How a Nanobody Settles onto a GIY-YIG Domain, One Mutation at a Time

Let's begin with the partners. The target is a GIY-YIG domain-containing protein from Ureibacillus, and its fold is best known from enzymes that cut DNA. The binder is a nanobody, a single antibody domain of 124 residues, numbered here straight along the chain. Everything I say about structure or binding comes from computed models; nobody has measured any of it at the bench.

Target sequence: MTSSRKTTKNNKEKNVLIYVGPTVKGLSRYSSFIGGYPEIHNAHKENCPAFTTLFIEPERLIDFEKKLKNPNSVESAFYKNVEKYFSEVK

Starting nanobody: QVQLQESGGGLVQAGESLRLSCAASGGTSSLNGMGWFRQAPGKEREFVASIDLSNGYEYAMDFVKGRFTISRDNSKNTLYLQMNSLKPEDTAVYYCAARKSKTGFPSEDYFDYWGQGTQVTVSS

Folding the sequences together gives this model.
Amino acid sequence: MTSSRKTTKNNKEKNVLIYVGPTVKGLSRYSSFIGGYPEIHNAHKENCPAFTTLFIEPERLIDFEKKLKNPNSVESAFYKNVEKYFSEVK
Amino acid sequence: QVQLQESGGGLVQAGESLRLSCAASGGTSSLNGMGWFRQAPGKEREFVASIDLSNGYEYAMDFVKGRFTISRDNSKNTLYLQMNSLKPEDTAVYYCAARKSKTGFPSEDYFDYWGQGTQVTVSS
């Protein structure tokens, strides 16, 4: 086994995530974040854990979008959870 | 290195309950999530429920909410799925899975370790 196999996803830019949840105040859908999950949104981690899961790797975007169209997918379930969360935050 | 072993499957009638167990062994300190997936004959494997090991937050699909409860025993590295009010549609092989990734989205591609599965059959 070669060490290069362990790092198959090693791009020069590390930890880029794209937000794929619903657009909400202060956060647009498809916003990019270098360095991973944006700490400015840490307040949502406890109250809506599904929100943190909607920051995904860019190479997953097309697949995520296809699956989101299926209302029974896990993608749809988490998306709706976040929609509900933000509709109830005052 | 991490090994997962499911147990608790079987044949039951609609409306009955089963409790699945998943024992984890080997480098388990590296795990950040564990969960359950299921695969009915001729269908793709689908997510059922998971728990984030760092904070205890649980995720479950709507089709099982109110009927299935995920939990764990940290002292035994064991994950459970309590399945109540079982329906014939719940018939499937149930897989325990674990991830090292801190990304919580429960795509099966993010889960690094898988058990061999346990059969659950619910007759009407």

In its model, the starting design meets the target with two loops and a little framework. In CDR2, the binder's Y57 rests against K45, E46 and P49 of the target, and Y59 covers P49, T53 and F78. In CDR3, F105 has the widest reach, touching T53, L54, F64, V74, E75 and F78. Its neighbor P106 also meets F78, and Y110 lies against R60. From the framework, F47 contacts V74 and F78, while M61 contacts V74 and A77. So the target offers a greasy patch around V74 and F78, with charged residues around it. In each round, mutations are made to the running best, and the result replaces it only if it is predicted to bind better.

The first round brings two CDR3 mutations, K102I and Y110G. K102 has no steady contact with the target, while Y110 lies against R60. What would you expect? Under K102I and Y110G, the predicted affinity of this binder moves downward, so the starting design stays. The model gives no trustworthy placement for the new residues, so there are no new contacts to read. A plausible reason is that glycine has no side chain to cover R60, though the pair was tested together.

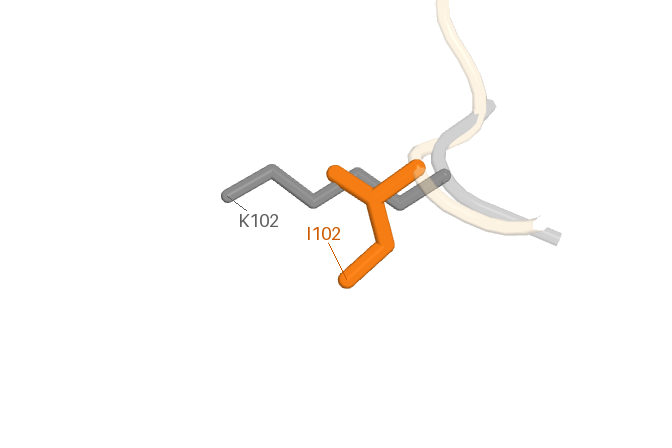
Close-up of K102I, with the old side chain in gray and the new one in orange, laid onto the earlier design's pose; no target residue is close enough to be drawn. Each close-up shows one of several predicted models, with close polar atoms joined by dashes; only those that persist from model to model count as bonds in the text.

The second round changes three residues: Y57R, Y59S and P106G. Y57 touches K45, E46 and P49; Y59 touches P49, T53 and F78; P106 touches F78. There is reason to expect that this trio makes binding to the target weaker, by prediction, and the running best is unchanged. Again the modeled placement is too uncertain to yield contacts. The likely problem is lost surface, since serine and glycine are much smaller than the residues they replace, but the round can't say which mutation matters most.

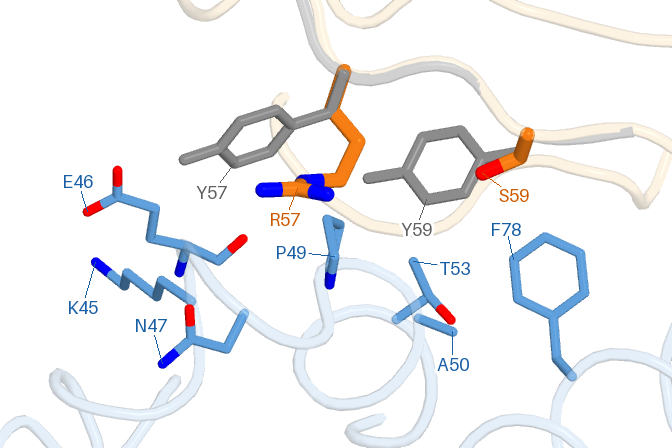
Close-up of Y57R and Y59S laid onto the earlier design's pose, near K45, E46, N47, P49, A50, T53 and F78 of the target.

Next come Y57Q and G104A. Y57 still has its contacts with K45, E46 and P49, and G104 only grazes T53. Together, Y57Q and G104A in the binder are expected to raise affinity for the target, and this design becomes the running best. Yet Q57 now touches only P49, and A104 grazes T53 just as the glycine did. The contacts don't explain the gain, and neither mutation can claim it alone.

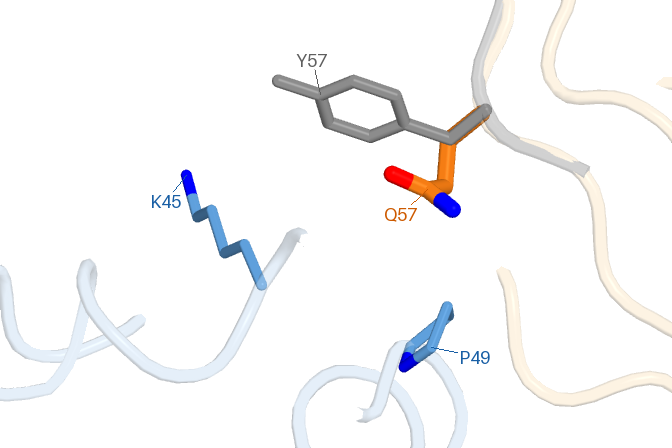
Close-up of Y57Q, with the old binder laid onto the new pose, near K45 and P49 of the target.

The following round pairs S107N with Y110R. S107 makes slight contact with K67 and E75, and Y110 lies against R60. The modeled complex suggests that S107N and Y110R, versus the running best, loosen binding to the target, so they are dropped. This is instructive, because the new contacts look attractive: N107 hydrogen-bonds to E75, R110 forms a salt bridge with E57, and the binder's D109 gains one with R60. But R110 also sits close to R60, and repulsion between two positive charges may offset those gains.

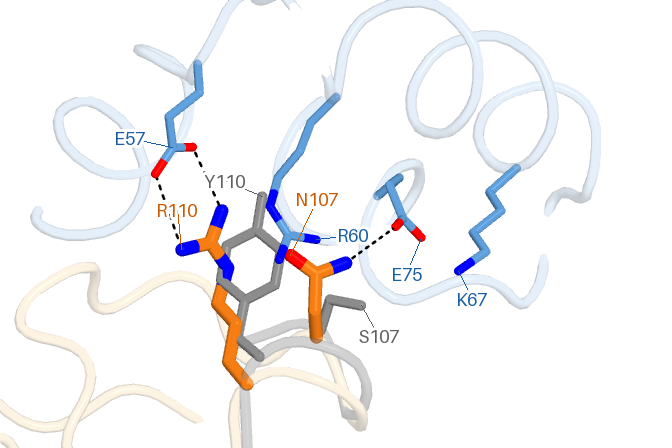
Close-up of Y110R and S107N, near E57, R60, K67 and E75 of the target.

Now E58T and F105Y. E58 has no steady contact, whereas F105 spans T53, L54, F64, V74, E75 and F78. Carrying E58T and F105Y, the complex with the target is predicted to be much less stable than the running best, which stands. No reliable contacts emerge for either new residue. Tyrosine is phenylalanine plus a hydroxyl, so a likely reason is that this polar group is unwelcome in a mostly greasy patch.

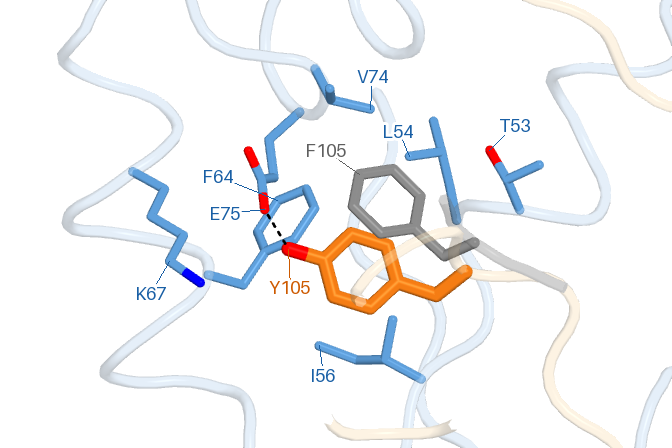
Close-up of F105Y, near T53, L54, I56, F64, K67, V74 and E75 of the target.

The next round goes back to that position with F105M, alongside S107T and Y110G. F105 has the same six partners, S107 grazes K67 and E75, and Y110 covers R60. By prediction, this variant associates less readily than the running best, and it is set aside. M105 keeps T53, V74, E75 and F78 but loses L54 and F64. T107 makes only slight contacts, with R60, K67, V74 and E75, and G110 hardly reaches R60. Losing two aromatic rings at once probably costs contact surface, though the shares can't be separated.

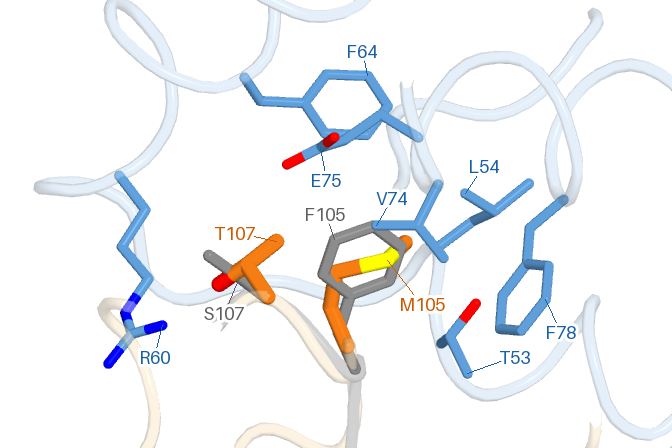
Close-up of F105M and S107T, near T53, L54, R60, F64, V74, E75 and F78 of the target.

Then three mutations arrive together: E58Q, Y59W and S107G. E58 has no steady contact, Y59 lies on P49, T53 and F78, and S107 grazes K67 and E75. Under E58Q, Y59W and S107G, the predicted affinity of this binder moves sharply upward, and we have a new running best. W59 keeps all three of its partners, and its side chain adds a hydrogen bond to the backbone of P49. Q58 now brushes P49, and G107 brushes V74. Elsewhere, S101 hydrogen-bonds to E57, P106 reaches T53, and D109 makes a backbone hydrogen bond to R60, while Q57 lets go of P49. The larger aromatic at 59 is a plausible contributor, but three mutations share this result.

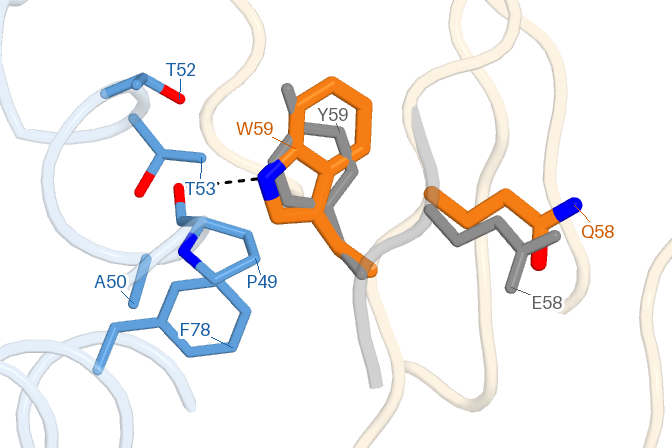
Close-up of Y59W and E58Q, near P49, A50, T52, T53 and F78 of the target.

From that design, the next round tries S101R, F105Y and G107R. S101 holds its hydrogen bond to E57, F105 keeps its six partners, and G107 only brushes V74. There is reason to expect that this set makes binding to the target much weaker, by prediction, so the running best remains. None of the three new residues has a dependable placement. One likely factor is size: two long, charged arginines replace two small residues.

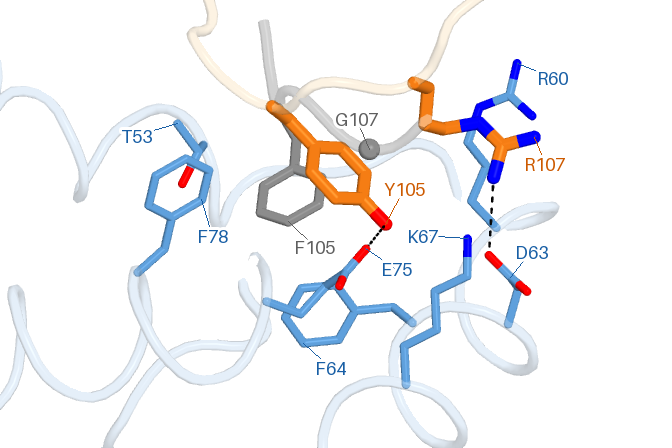
Close-up of F105Y and G107R, near T53, R60, D63, F64, K67, E75 and F78 of the target.

S101R appears again, this time with Y110K. S101 hydrogen-bonds to E57, and Y110 lies against R60. S101R and Y110K in the binder are expected to lower affinity for the target by a large margin, and they go no further. The contacts of both new residues remain unresolved. K110 would bring a positive charge toward the positive R60, which is a reasonable suspect.

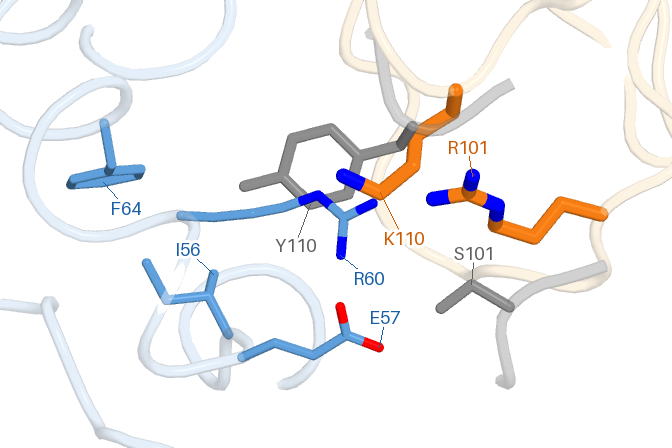
Close-up of Y110K and S101R, near I56, E57, R60 and F64 of the target.

Another three-part round follows: S101D, F105L and Y110T. The residues replaced are the hydrogen-bond partner of E57, the broad F105 contact and the cover over R60. The modeled complex suggests that S101D, F105L and Y110T, versus the running best, greatly loosen binding to the target. The running best holds, and the model can't place the new side chains with any assurance. Both aromatic rings are gone, replaced by smaller side chains, so lost contact surface is the simplest guess.

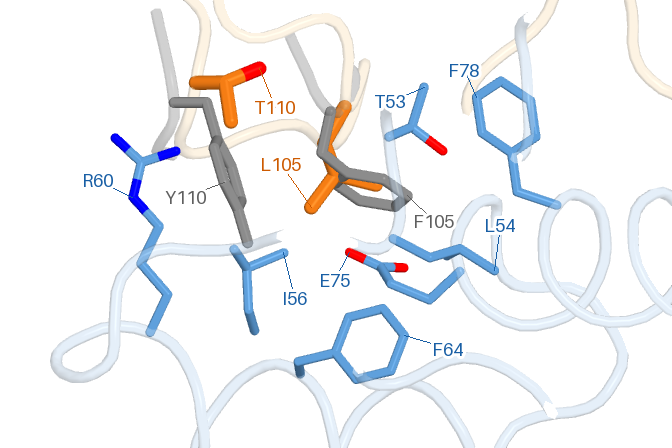
Close-up of F105L and Y110T, near T53, L54, I56, R60, F64, E75 and F78 of the target.

What about going bigger? This round makes A104S, F105W and P106F. A104 grazes T53, F105 has its six partners, and P106 touches T53 and F78. Carrying these mutations, the complex with the target is predicted to be far less stable than the running best, so they are not kept. No clear contacts can be assigned to the new residues. Tryptophan and phenylalanine are both larger than what they replace, so crowding is a fair inference.

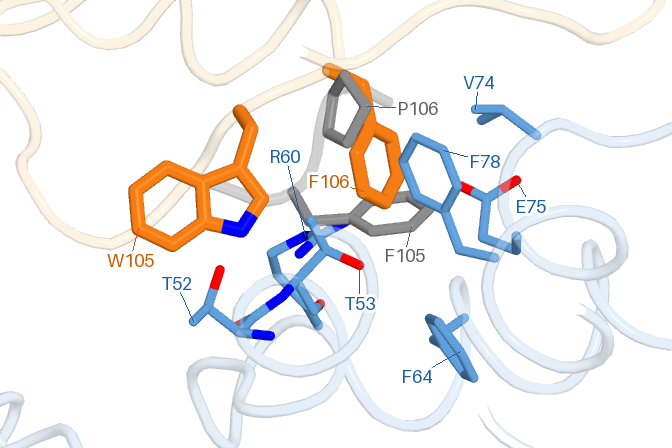
Close-up of F105W and P106F, near T52, T53, R60, F64, V74, E75 and F78 of the target.

The next round reverses an earlier step with W59Y and adds Y110R. W59 touches P49, T53 and F78 and hydrogen-bonds to the backbone of P49; Y110 covers R60. By prediction, this variant associates less readily than the running best, and W59 and Y110 stay. Y59 keeps its three partners but not the hydrogen bond, and R110 still touches R60 despite the like charge. Q57 regains P49, M61 regains V74, and D109 forms a salt bridge with R60. Against that, S101 loses E57, T103 loses I56, and P106 loses T53. The missing hydrogen bond may matter, but the arginine came along too.

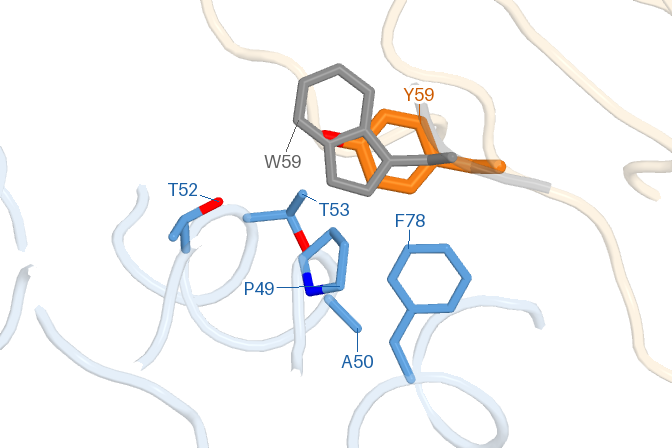
Close-up of W59Y, near P49, A50, T52, T53 and F78 of the target.

Now D109R and Y110L. D109 makes a backbone hydrogen bond to R60 and a salt bridge with K67, though it also sits near the like-charged D63. Y110 covers R60. Under D109R and Y110L, the predicted affinity of this binder moves steeply downward, and the running best is untouched. The new contacts can't be read with confidence. Reversing the charge at 109 would set an arginine near R60 and K67, so repulsion is a likely part of the story.

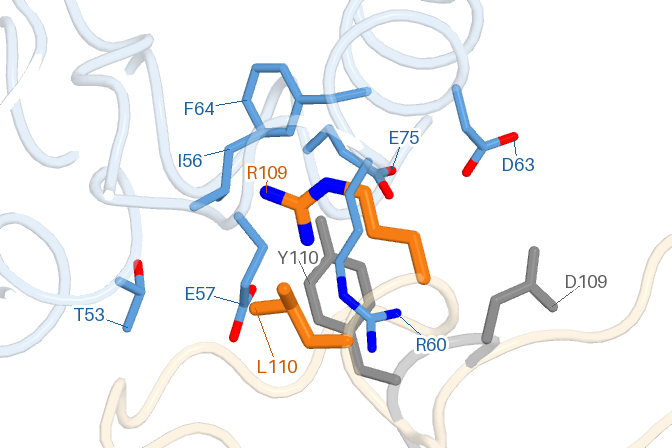
Close-up of D109R and Y110L, near T53, I56, E57, R60, D63, F64 and E75 of the target.

Here is a round with W59V and F105E. W59 brings its three contacts and its hydrogen bond to P49, and F105 its six partners. There is reason to expect that W59V and F105E make binding to the target much weaker, by prediction, and neither is carried forward. The model leaves both new residues without a settled position. Glutamate would put a negative charge in a largely greasy patch that also holds the negative E75, which probably hurts.

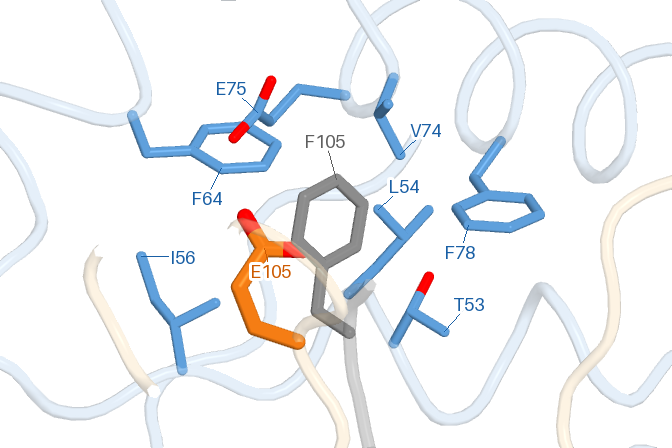
Close-up of F105E, near T53, L54, I56, F64, V74, E75 and F78 of the target.

Three greasy replacements come next: Q58L, T103V and Y110L. Q58 brushes P49, T103 lies on I56, and Y110 lies on R60. Q58L, T103V and Y110L in the binder are expected to lower affinity for the target substantially, so the running best carries on. No firm contacts can be given for the replacements. Leucine at 110 lacks the aromatic ring that faces R60, which may be part of the cause, but the three are not separated.

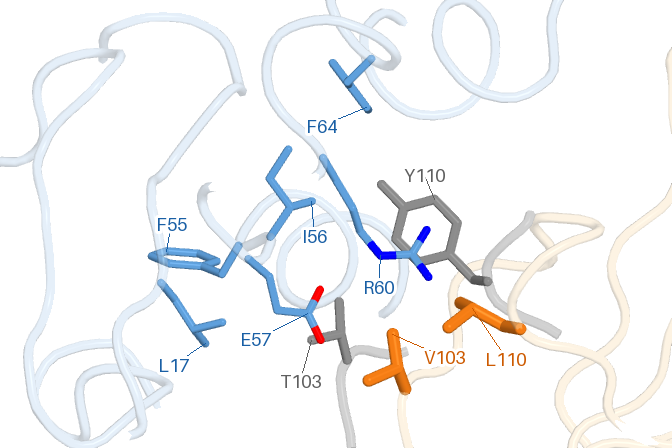
Close-up of T103V and Y110L, near L17, F55, I56, E57, R60 and F64 of the target.

T103V returns, now with Q57I. The side chain of Q57 hydrogen-bonds to the backbone of K45, and T103 lies on I56. The modeled complex suggests that Q57I and T103V, versus the running best, tighten binding to the target, and this becomes the running best. I57 gives up the hydrogen bond but still lies against K45, while V103 touches both I56 and E57. Valine is greasier than threonine, which plausibly suits I56, though the two mutations share the credit.

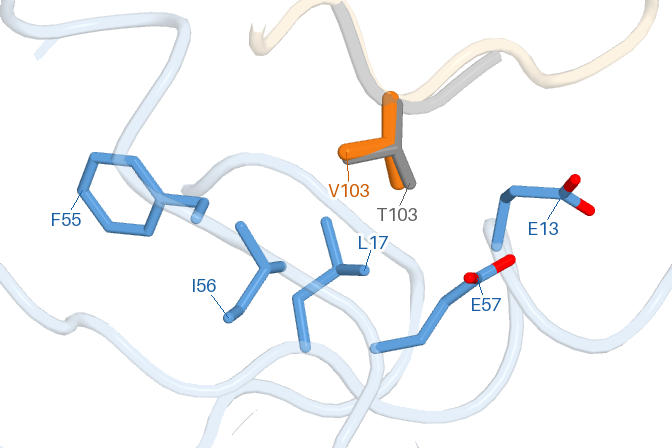
Close-up of T103V, near E13, L17, F55, I56 and E57 of the target.

That was the last round, so this design is the overall best, and it is predicted to bind far better than the start. It carries Y57I, E58Q, Y59W, T103V, G104A and S107G.

Final nanobody: QVQLQESGGGLVQAGESLRLSCAASGGTSSLNGMGWFRQAPGKEREFVASIDLSNGIQWAMDFVKGRFTISRDNSKNTLYLQMNSLKPEDTAVYYCAARKSKVAFPGEDYFDYWGQGTQVTVSS

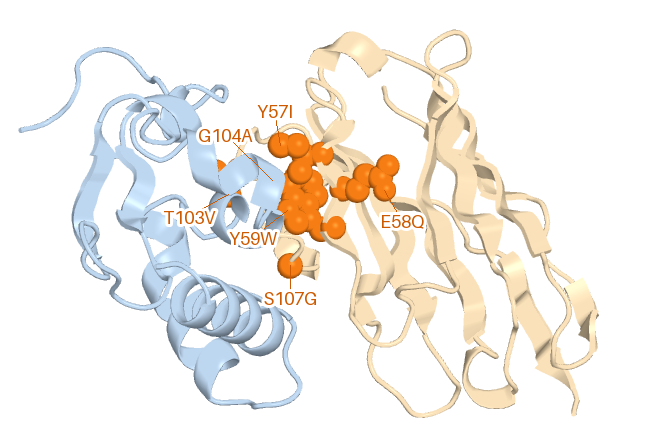
The whole final complex, with the target in pale blue, the binder in pale orange, and the side chains that differ from the start shown as orange spheres.

So what does this target want from a binder, as far as the predictions go? They favor phenylalanine at 105, spread across T53, L54, F64, V74, E75 and F78. Tyrosine, methionine, leucine, tryptophan and glutamate all appear there only in weaker variants, though always with other mutations. At 59 they favor a large aromatic, with tryptophan in the best design; serine, valine and a return to tyrosine all sit in losing combinations.

At 110, keep tyrosine against R60. Glycine, arginine, lysine, threonine and leucine all come with losses, again never alone. At 109, aspartate suits the positive R60 and K67, and the one charge reversal tried there coincides with a large loss. At 101, small serine can hydrogen-bond to E57, and both arginine and aspartate appear only in much weaker variants.

Position 57 is more forgiving: glutamine and then isoleucine both arrive in improved designs, so an uncharged side chain near K45 and P49 is a reasonable choice. At 103, valine against I56 does well in one pairing and poorly in another trio, so its partners matter. Proline at 106 is worth keeping, since glycine and phenylalanine there both came with losses. F47 and M61 touch the greasy patch but were never varied, so their importance remains open. Above all, the predictions advise against adding positive charge near R60 or trading away the aromatic at 105, even when a new polar contact looks tempting.